Target, a helix-turn-helix domain-containing protein from Burkholderiales: MFDYLSCSTTRSRIVTKEQIINMKIGKVIARKRKIAGYTQEEVAEHLGIGSEAYSRIERGLISPGILKLYELADLFKCGVESFLIEGSRRSSDQAEYISQMIAKNSVVDRQLIIALVEKLSRHLLRKGSKAQKETDDSFMV

Starting binder, a 114-residue nanobody (VHH): QVQLVESGGGLVQAEGSLRLSCLVSGDVEDDDILGWYRQAPGKQREFVARIGGFGIIKYADSVRGRFTISKDNSKKTLYLQMGSLQPEDTAVYYCRLPDYGRYWGQGTQVTVSS

Co-folded model of the target and the binder:
């Protein structure tokens, strides 16, 4: 299961673009699962795979196939695109995610949410470059 | 890492009530799923109840209507209110965080006398 001779304190692994993408998708999958109220074991059973294999998908250690993403979307009752847009740093994907999140709110509640977003955005723009550096560090992309 | 510590077990008469608590400490988020399992002597652990971060609750058929699961995120405590207890409910009850690491508490004994 592990290689004792290849474990070195100086062997930092460079995180590949594939690993970064898989980690972002895996986090969205985990959130959607928790919202739907399933344990990892239950989802693994639905997918016909082992619990450890499913855990690796959520941790971003392996890539889920497109077919598995559709199966997860059906199980979690969400759009398959949500796995790709919710962790995206593109502003258009972030806007789409916000749209999906508030779609079931009342008009009055959506207006309140928009007002809060506007206030927060203006506040953060006034804070300048230090906030931008901290934001970049927190995304790790 | 996560610690789960159960309390509130004991001896109770049939048709009685008991409330179990589970103190949760460590790196646990409000939306993490938490649950109760039990193990009667000589049997496998079985699911009792669980609660998710958005209030989705599931019960085993054998306890539906008699048991109520809840949590208080401010106290980091999971509860199981057990009513209408029967001798068949006698077991060690475990608090569980079923995902990542598969954390279990040490368990608390519930004994229901006839």
């Amino acid at each position: 299961m592990f290689d004792y001779l290849s474990c070195s304190t100086t062997r930092s692994r460079i995180v590949t673009k594939e690993q970064i993408i898989n980690m972002k998708i895996g986090k969205v999958i985990a959130r959607k699962r928790k919202i739907a109220g399933y344990t990892q074991e239950e989802v693994a059973e639905h997918l016909g795979i082992g619990s450890e294999a499913y855990s690796r998908i959520e941790r971003g250690l392996i890539s889920p196939g497109i077919l598995k993403l559709y199966e997860l979307a059906d199980l979690f009752k969400c759009g398959v695109e949500s796995f790709l847009i919710e962790g995206s740093r593109r502003s258009s994907d972030q806007a789409e995610y916000i749209s999906q999140m508030i779609a079931k709110n009342s008009v009055v509640d959506r207006q309140l949410i928009i007002a809060l977003v506007e206030k927060l955005s203006r506040h953060l723009l006034r804070k300048g470059s230090k906030a931008q550096k901290e934001t970049d560090d927190s995304f790790m992309v | 890492q996560v610690q789960l510590v159960e309390s509130g077990g004991g001896l109770v008469q049939a048709e009685g009530s008991l409330r179990l608590s589970c103190l949760v400490s460590g790196d646990v988020e409000d939306d993490d799923i938490l649950g109760w399992y039990r193990q009667a002597p000589g049997k496998q652990r079985e699911f009792v109840a669980r609660i998710g971060g958005f209030g989705i609750i599931k019960y085993a058929d054998s306890v539906r209507g008699r048991f109520t699961i809840s949590k208080d995120n401010s106290k980091k405590t999971l509860y199981l209110q057990m009513g209408s207890l029967q001798p068949e409910d006698t077991a060690v009850y475990y608090c569980r965080l079923p995902d990542y690491g598969r954390y279990w508490g040490q368990g608390t004994q519930v004994t229901v006398s006839s």

The site of interest centers on target residues 33 to 42: the helical R33, K34, I35 and A36, a loop of G37, Y38 and T39, then Q40, E41 and E42, again in a helix. Target S55, E58 and R59, also helical, complete it. Numbering is sequential along each chain and follows no antibody scheme. Every structure and outcome here is a computational prediction, and none comes from an assay. The starting nanobody is the current lead at the outset, although it has no reliable modelled pose on the target.

Design 1 is D99E, which lengthens an acidic side chain in CDR3. Without a settled pose, D99 has no contacts to assign. With the starting nanobody as the baseline, D99E lowers predicted affinity. The variant's placement is just as uncertain, so contacts cannot explain the loss, and the substitution is dropped.

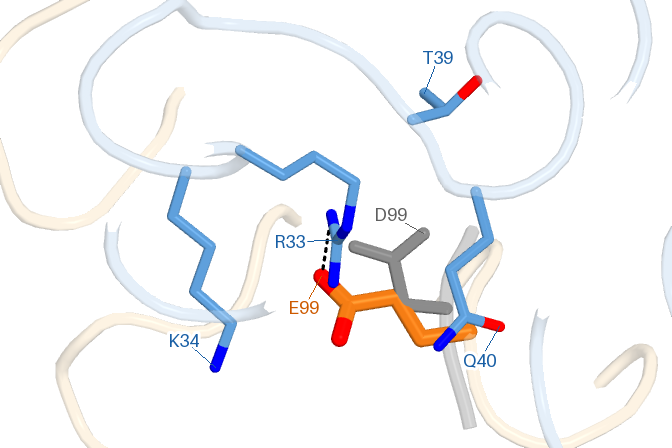
Binder D99E with target R33, K34, T39 and Q40; in the close-ups the old side chain is gray, the new one orange and the target's residues blue. Each close-up shows one of several predicted models, with close polar atoms joined by dashes; the text goes by what most predictions agree on, which may be fewer bonds.

Design 2 is Y100N, also in CDR3, where Y100 likewise has no assignable partners. With Y100N installed, the nanobody is predicted to be a superior binder. A defined pose appears, in which N100 hydrogen-bonds to target Q40 and S55 and makes a backbone hydrogen bond to Q40 as well. A compact amide that both donates and accepts hydrogen bonds probably suits this polar spot better than a bulky ring. This becomes the current lead.

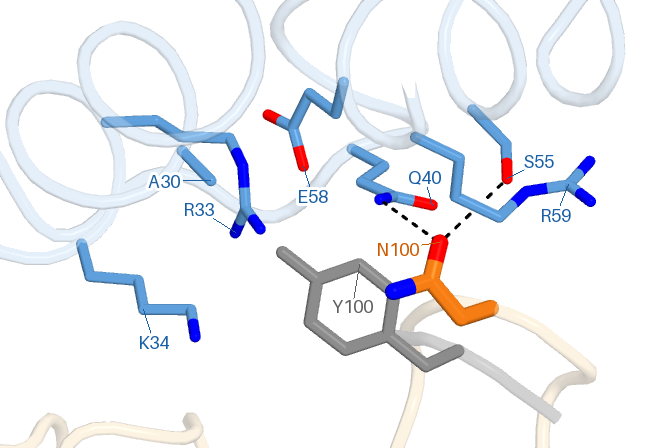
Binder Y100N with target residues including Q40, S55, E58 and R59.

Design 3 is I33V in CDR1. Binder I33 only grazes target R33, G37, Y38 and T39. Introduce I33V and the prediction is a steep decline in binding. The pose is no longer dependable. Valine is one carbon smaller, which may leave an already marginal contact out of reach. I33 stays.

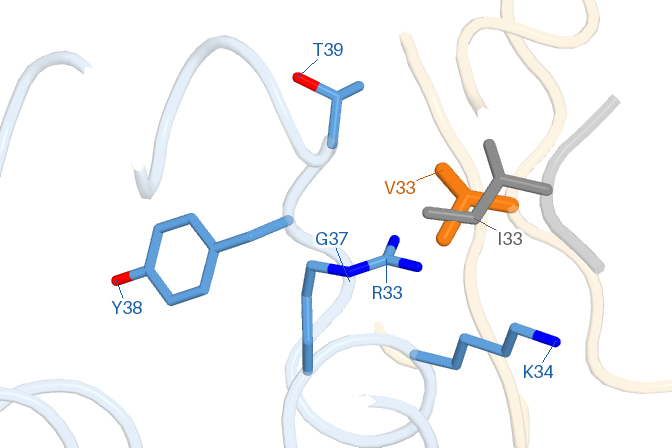
Binder I33V with target R33, K34, G37, Y38 and T39.

Design 4 is N100L, replacing the CDR3 amide that hydrogen-bonds to target Q40 and S55. The predicted verdict on N100L: a large loss. No clear binding mode survives. Leucine is close to asparagine in size but has no side-chain hydrogen bonds to offer, which suggests that polarity matters here as well as compactness. N100 is kept.

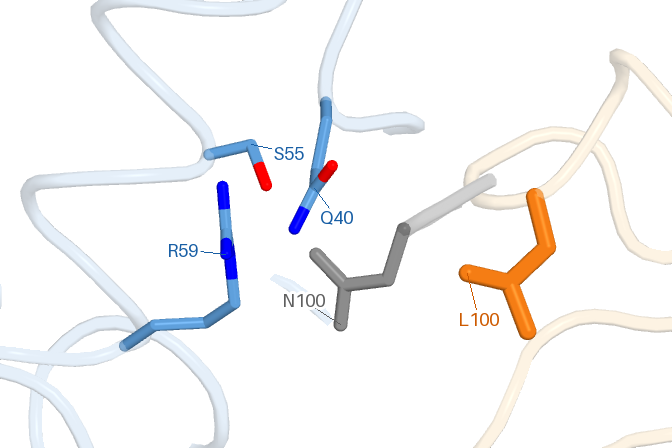
Binder N100L, laid onto the earlier design's pose, with target Q40, S55 and R59.

Design 5 is I33V/F54E/P98G, one substitution in each CDR. Binder I33 lightly touches the target loop, F54 lies against target K34 and I35, and P98 rests on target T39. Against the current lead, the combination sharply lowers predicted affinity. The model cannot place the variant with confidence. Losing a ring at 54 and loosening the backbone at 98 could both hurt, but I33V does comparable damage alone, so neither can be blamed. None is retained.

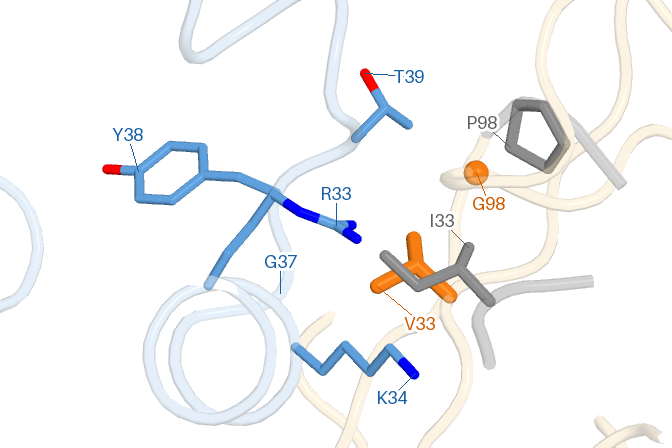
Binder I33V and P98G with target R33, K34, G37, Y38 and T39.

Design 6 is R50H/D99H. In CDR2, R50 forms a salt bridge with target E42, hydrogen-bonds to the backbone of G37 and lies against T39. In CDR3, D99 forms a salt bridge with target R33, leans on Q40 and hydrogen-bonds to its backbone. With both histidines installed, the nanobody is expected to be a far inferior binder. Its pose becomes uncertain. Histidine is mostly neutral, so both charge pairs are probably gone, though their separate costs are unknown. R50 and D99 remain.

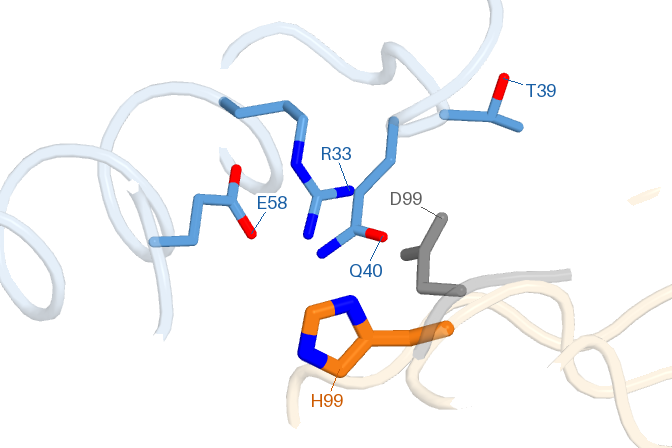
Binder D99H, laid onto the earlier design's pose, with target R33, T39, Q40 and E58.

Design 7 is D32N/P98A. D32 in CDR1 makes a salt bridge with target K34, and P98 in CDR3 sits on target T39. Introduce the pair and modelled binding declines severely. No trustworthy pose is left. Asparagine removes a charge and alanine removes proline's rigid ring, and either might unsettle the interface. Both are discarded.

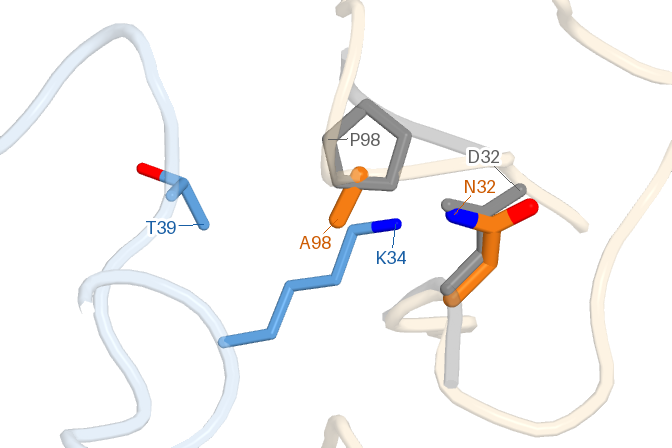
Binder P98A and D32N with target K34 and T39.

Design 8 is I56V in CDR2, where I56 rests against target G37. The computed verdict on I56V: neutral. V56 keeps that contact, and binder I33 now settles against G37 too. The extra carbon of isoleucine apparently contributes little here. The current lead is unchanged.

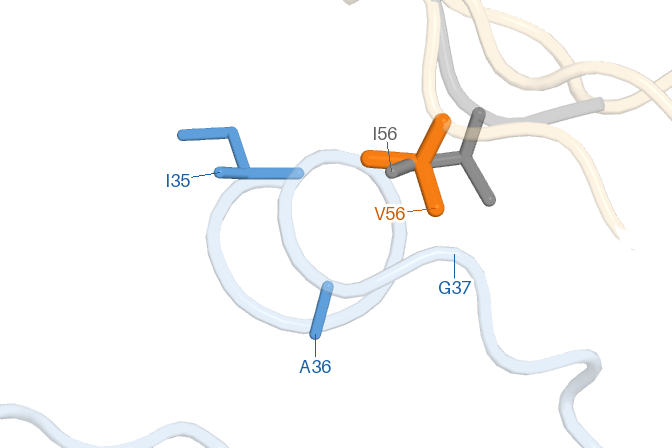
Binder I56V with target I35, A36 and G37.

Design 9 is G101D, at a CDR3 glycine with no lasting target contact. Relative to the current lead, G101D greatly lowers predicted affinity. The variant has no well-defined pose, and no direct contact accounts for that. Glycine allows backbone angles that other residues disfavor, so it may help CDR3 present neighboring N100; the added charge could also be at fault. G101 stays.

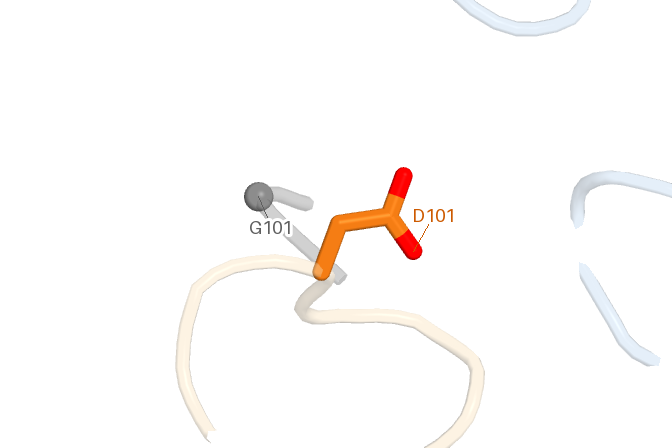
Binder G101D, with no target residue close enough to be drawn.

Design 10 is I33F, returning to the CDR1 isoleucine that brushes target R33, G37, Y38 and T39. With I33F installed, the nanobody is predicted to be a superior binder. F33 lies against target K34, G37 and Y38, and binder I56 picks up a contact with target I35. Since valine does much worse than isoleucine and phenylalanine does better, the likely explanation is that a larger nonpolar side chain reaches and covers the loop, where G37 leaves room for a flat ring. This becomes the current lead.

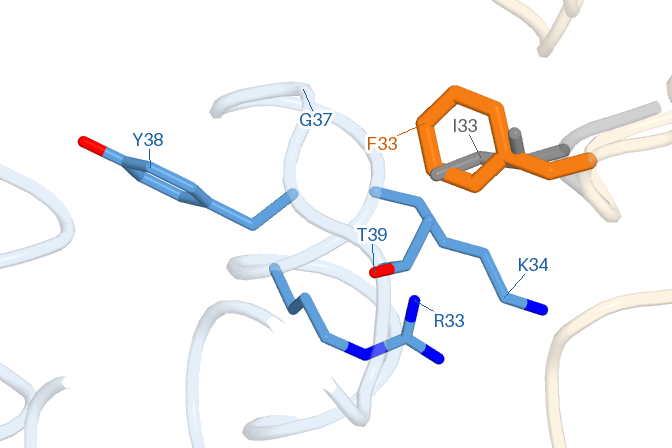
Binder I33F with target R33, K34, G37, Y38 and T39.

Design 11 is F54Y/I56H/R96K. In CDR2, F54 contacts target K34 and I35, and I56 contacts target I35 and G37. R96 in CDR3 has no consistent partner on the target. Introduce all three and the prediction is an improvement in binding. Y54 keeps the contacts of F54, and K96 stays clear of the target. H56 hydrogen-bonds to the backbone of target I35 and lies against A36 and G37. Elsewhere, binder D99 gains contact with target T39, while N100 loses its hydrogen bonds to Q40 and S55.

Helix ends often expose backbone carbonyls, so the bond from H56 is a plausible source of the gain, but no variant isolates it. All three substitutions pass into the current lead.

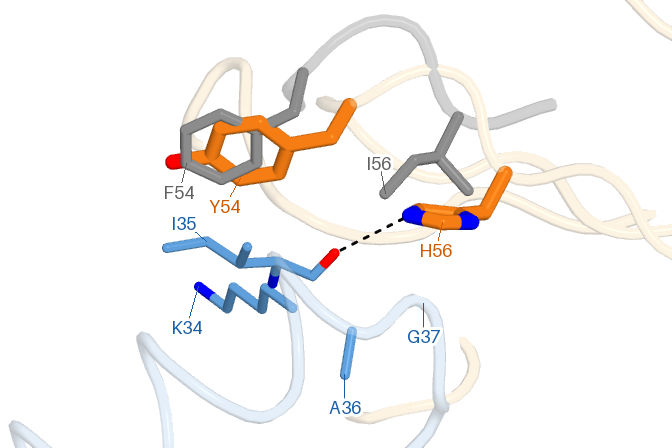
Binder I56H and F54Y with target K34, I35, A36 and G37.

Design 12 is P98L/D99E in CDR3. P98 rests on target T39. D99 bridges to target R33, touches T39 and Q40, and hydrogen-bonds to the Q40 backbone. The predicted verdict on P98L/D99E: a gain. L98 still covers T39. E99 keeps the R33 salt bridge but gives up the other contacts and comes close to the like charge of target E58. Binder N100 recovers hydrogen bonds to target Q40 and S55 and now lies against R59.

The pair may reshape CDR3 so that N100 seats better. D99E alone is unfavorable in the starting nanobody, so its effect may depend on its neighbors, or P98L may supply the benefit. Both enter the current lead.

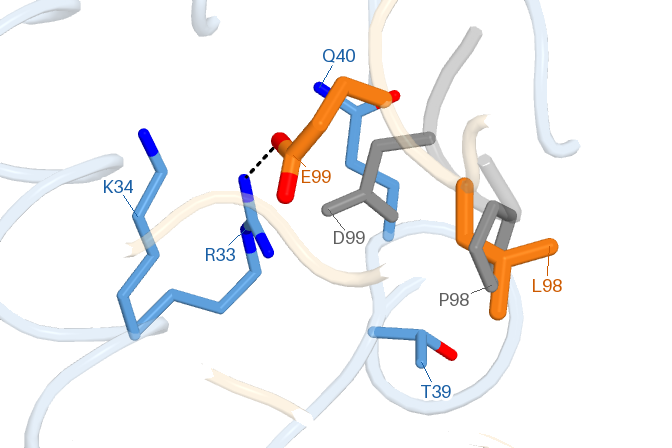
Binder D99E and P98L with target R33, K34, T39 and Q40.

Design 13 is E29D/E99K. E29 in CDR1 has no persistent target contact, while E99 in CDR3 pairs with target R33 and sits near E58. Measured against the current lead in the model, E29D/E99K lowers predicted affinity by a wide margin. D29 just reaches target K34, K99 only skims Q40, and binder N100 loses its hydrogen bond to Q40. The charge reversal is the likelier cause, because it forfeits the R33 salt bridge and forms none with E58, though E29D is not tested separately. Neither is kept.

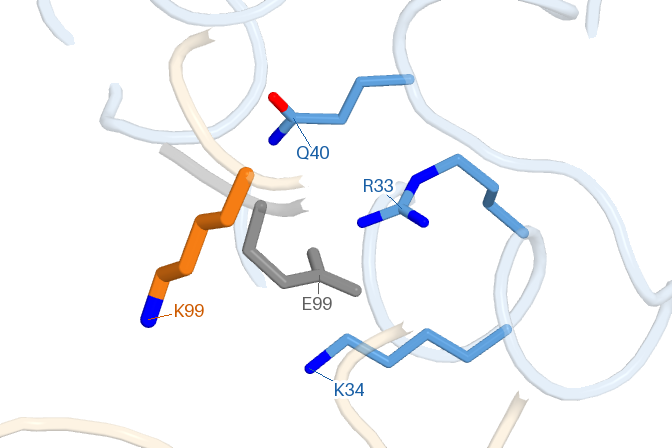
Binder E99K with target R33, K34 and Q40.

Design 14 is F33T/L98I. In the current lead, F33 in CDR1 covers target G37, Y38 and T39, and L98 in CDR3 contacts T39. With F33T/L98I installed, the nanobody is expected to be a much inferior binder. I98 still meets T39, but T33 makes no sustained contact. Threonine, like valine, is probably too short to reach the loop, although L98I may add to the loss. F33 and L98 stay.

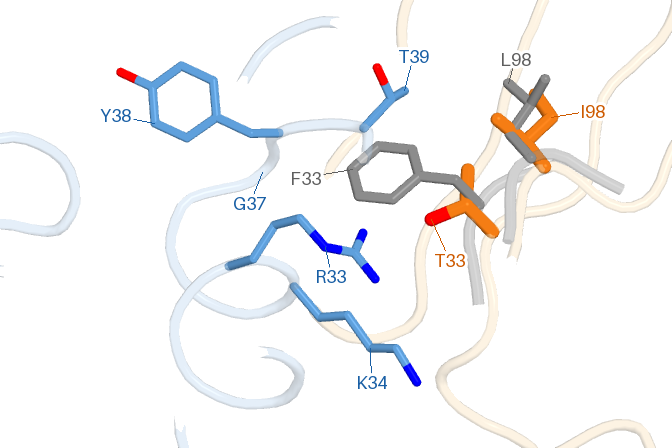
Binder F33T and L98I with target R33, K34, G37, Y38 and T39.

Design 15 is D31Y/D32Q/F33H, all in CDR1. D31 and D32 both form salt bridges with target K34, D31 also lies against it, and F33 covers the target loop. Introduce these three and predicted binding falls steeply. The pose can no longer be trusted. Both acids facing K34 are gone and the ring at binder position 33 is smaller and more polar, so the likely causes cannot be separated. The current lead stands.

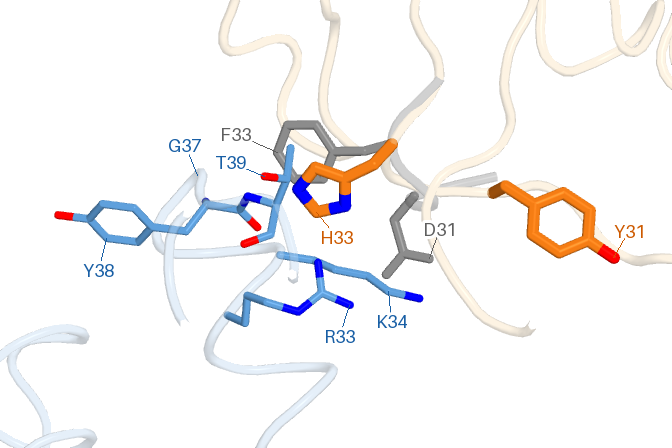
Binder F33H and D31Y, laid onto the earlier design's pose, with target R33, K34, G37, Y38 and T39.

Design 16 is E29L/D31E/L98V. In CDR1, E29 has no regular partner, and D31 both leans on target K34 and pairs with its charge. L98 in CDR3 contacts target T39. The computed verdict on this set: a large loss. L29 scarcely touches K34, E31 lies against it without a salt bridge, and V98 still meets T39. Binder R50 loses its hydrogen bond to the target G37 backbone, N100 loses its bond to Q40, and E99 is no longer close to E58. Changes across all three CDRs suggest that the binder shifts as a whole, with no single substitution clearly responsible. None is carried forward.

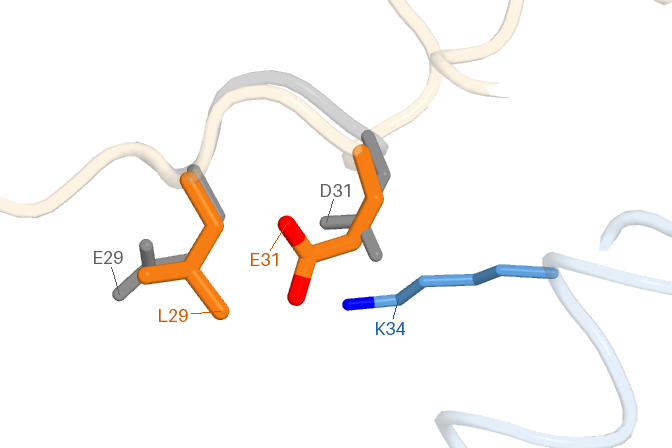
Binder D31E and E29L with target K34.

Design 17 is D32A, removing a CDR1 acid that forms a salt bridge with target K34. With the current lead as the baseline, D32A leaves predicted affinity about level. A32 has no stable target contact, but binder E29 now forms a salt bridge with K34. Nearby acids seem able to stand in for one another, so the loss in design 7 need not come from the charge at 32. The current lead keeps D32.

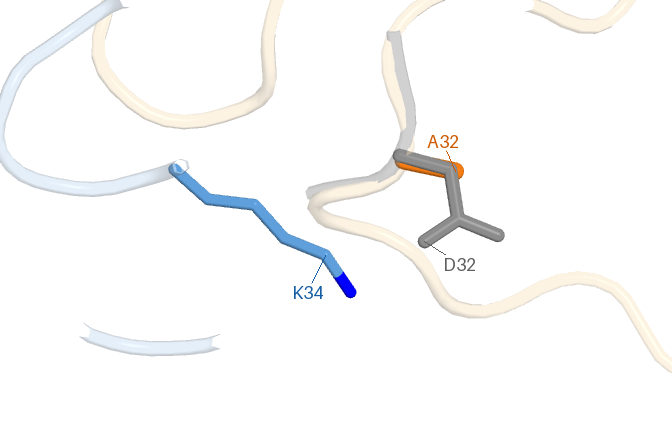
Binder D32A with target K34.

The best overall is design 12, which carries I33F/F54Y/I56H/R96K/P98L/D99E/Y100N. It has a confidently modelled interface and is predicted to bind far better than the starting nanobody.

Final sequence: QVQLVESGGGLVQAEGSLRLSCLVSGDVEDDDFLGWYRQAPGKQREFVARIGGYGHIKYADSVRGRFTISKDNSKKTLYLQMGSLQPEDTAVYYCKLLENGRYWGQGTQVTVSS

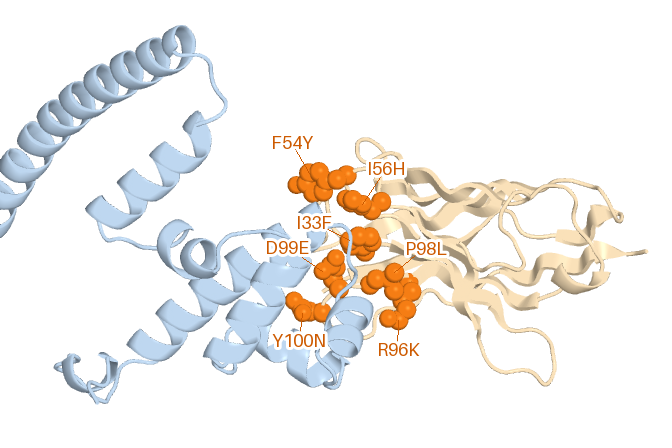
The whole final complex, with the target pale blue, the binder pale orange and the side chains that differ from the start as orange spheres.

The predictions favor a binder that covers the target's G37 to T39 loop and matches the charged and polar groups around it. The clearest preferences, each supported by single substitutions, are a large nonpolar ring at binder position 33 over that loop, a small amide at 100 for target Q40 and S55, and glycine at 101. The favored charge pattern is an acid at binder 99 for target R33, arginine at 50 for target E42 and the G37 backbone, and CDR1 acids around target K34, of which D32 appears dispensable when a neighbor takes over. An aromatic ring at binder 54 against target K34 and I35, histidine at 56 for the I35 backbone, and leucine at 98 on target T39 complete the interface, though their support comes only from combined substitutions.

The predictions disfavor short side chains at binder 33, leucine or tyrosine at 100, and aspartate at 101. With less certainty about the individual cause, they also argue against replacing the acid at 99 with a neutral or positive residue, giving up R50, or removing both D31 and D32.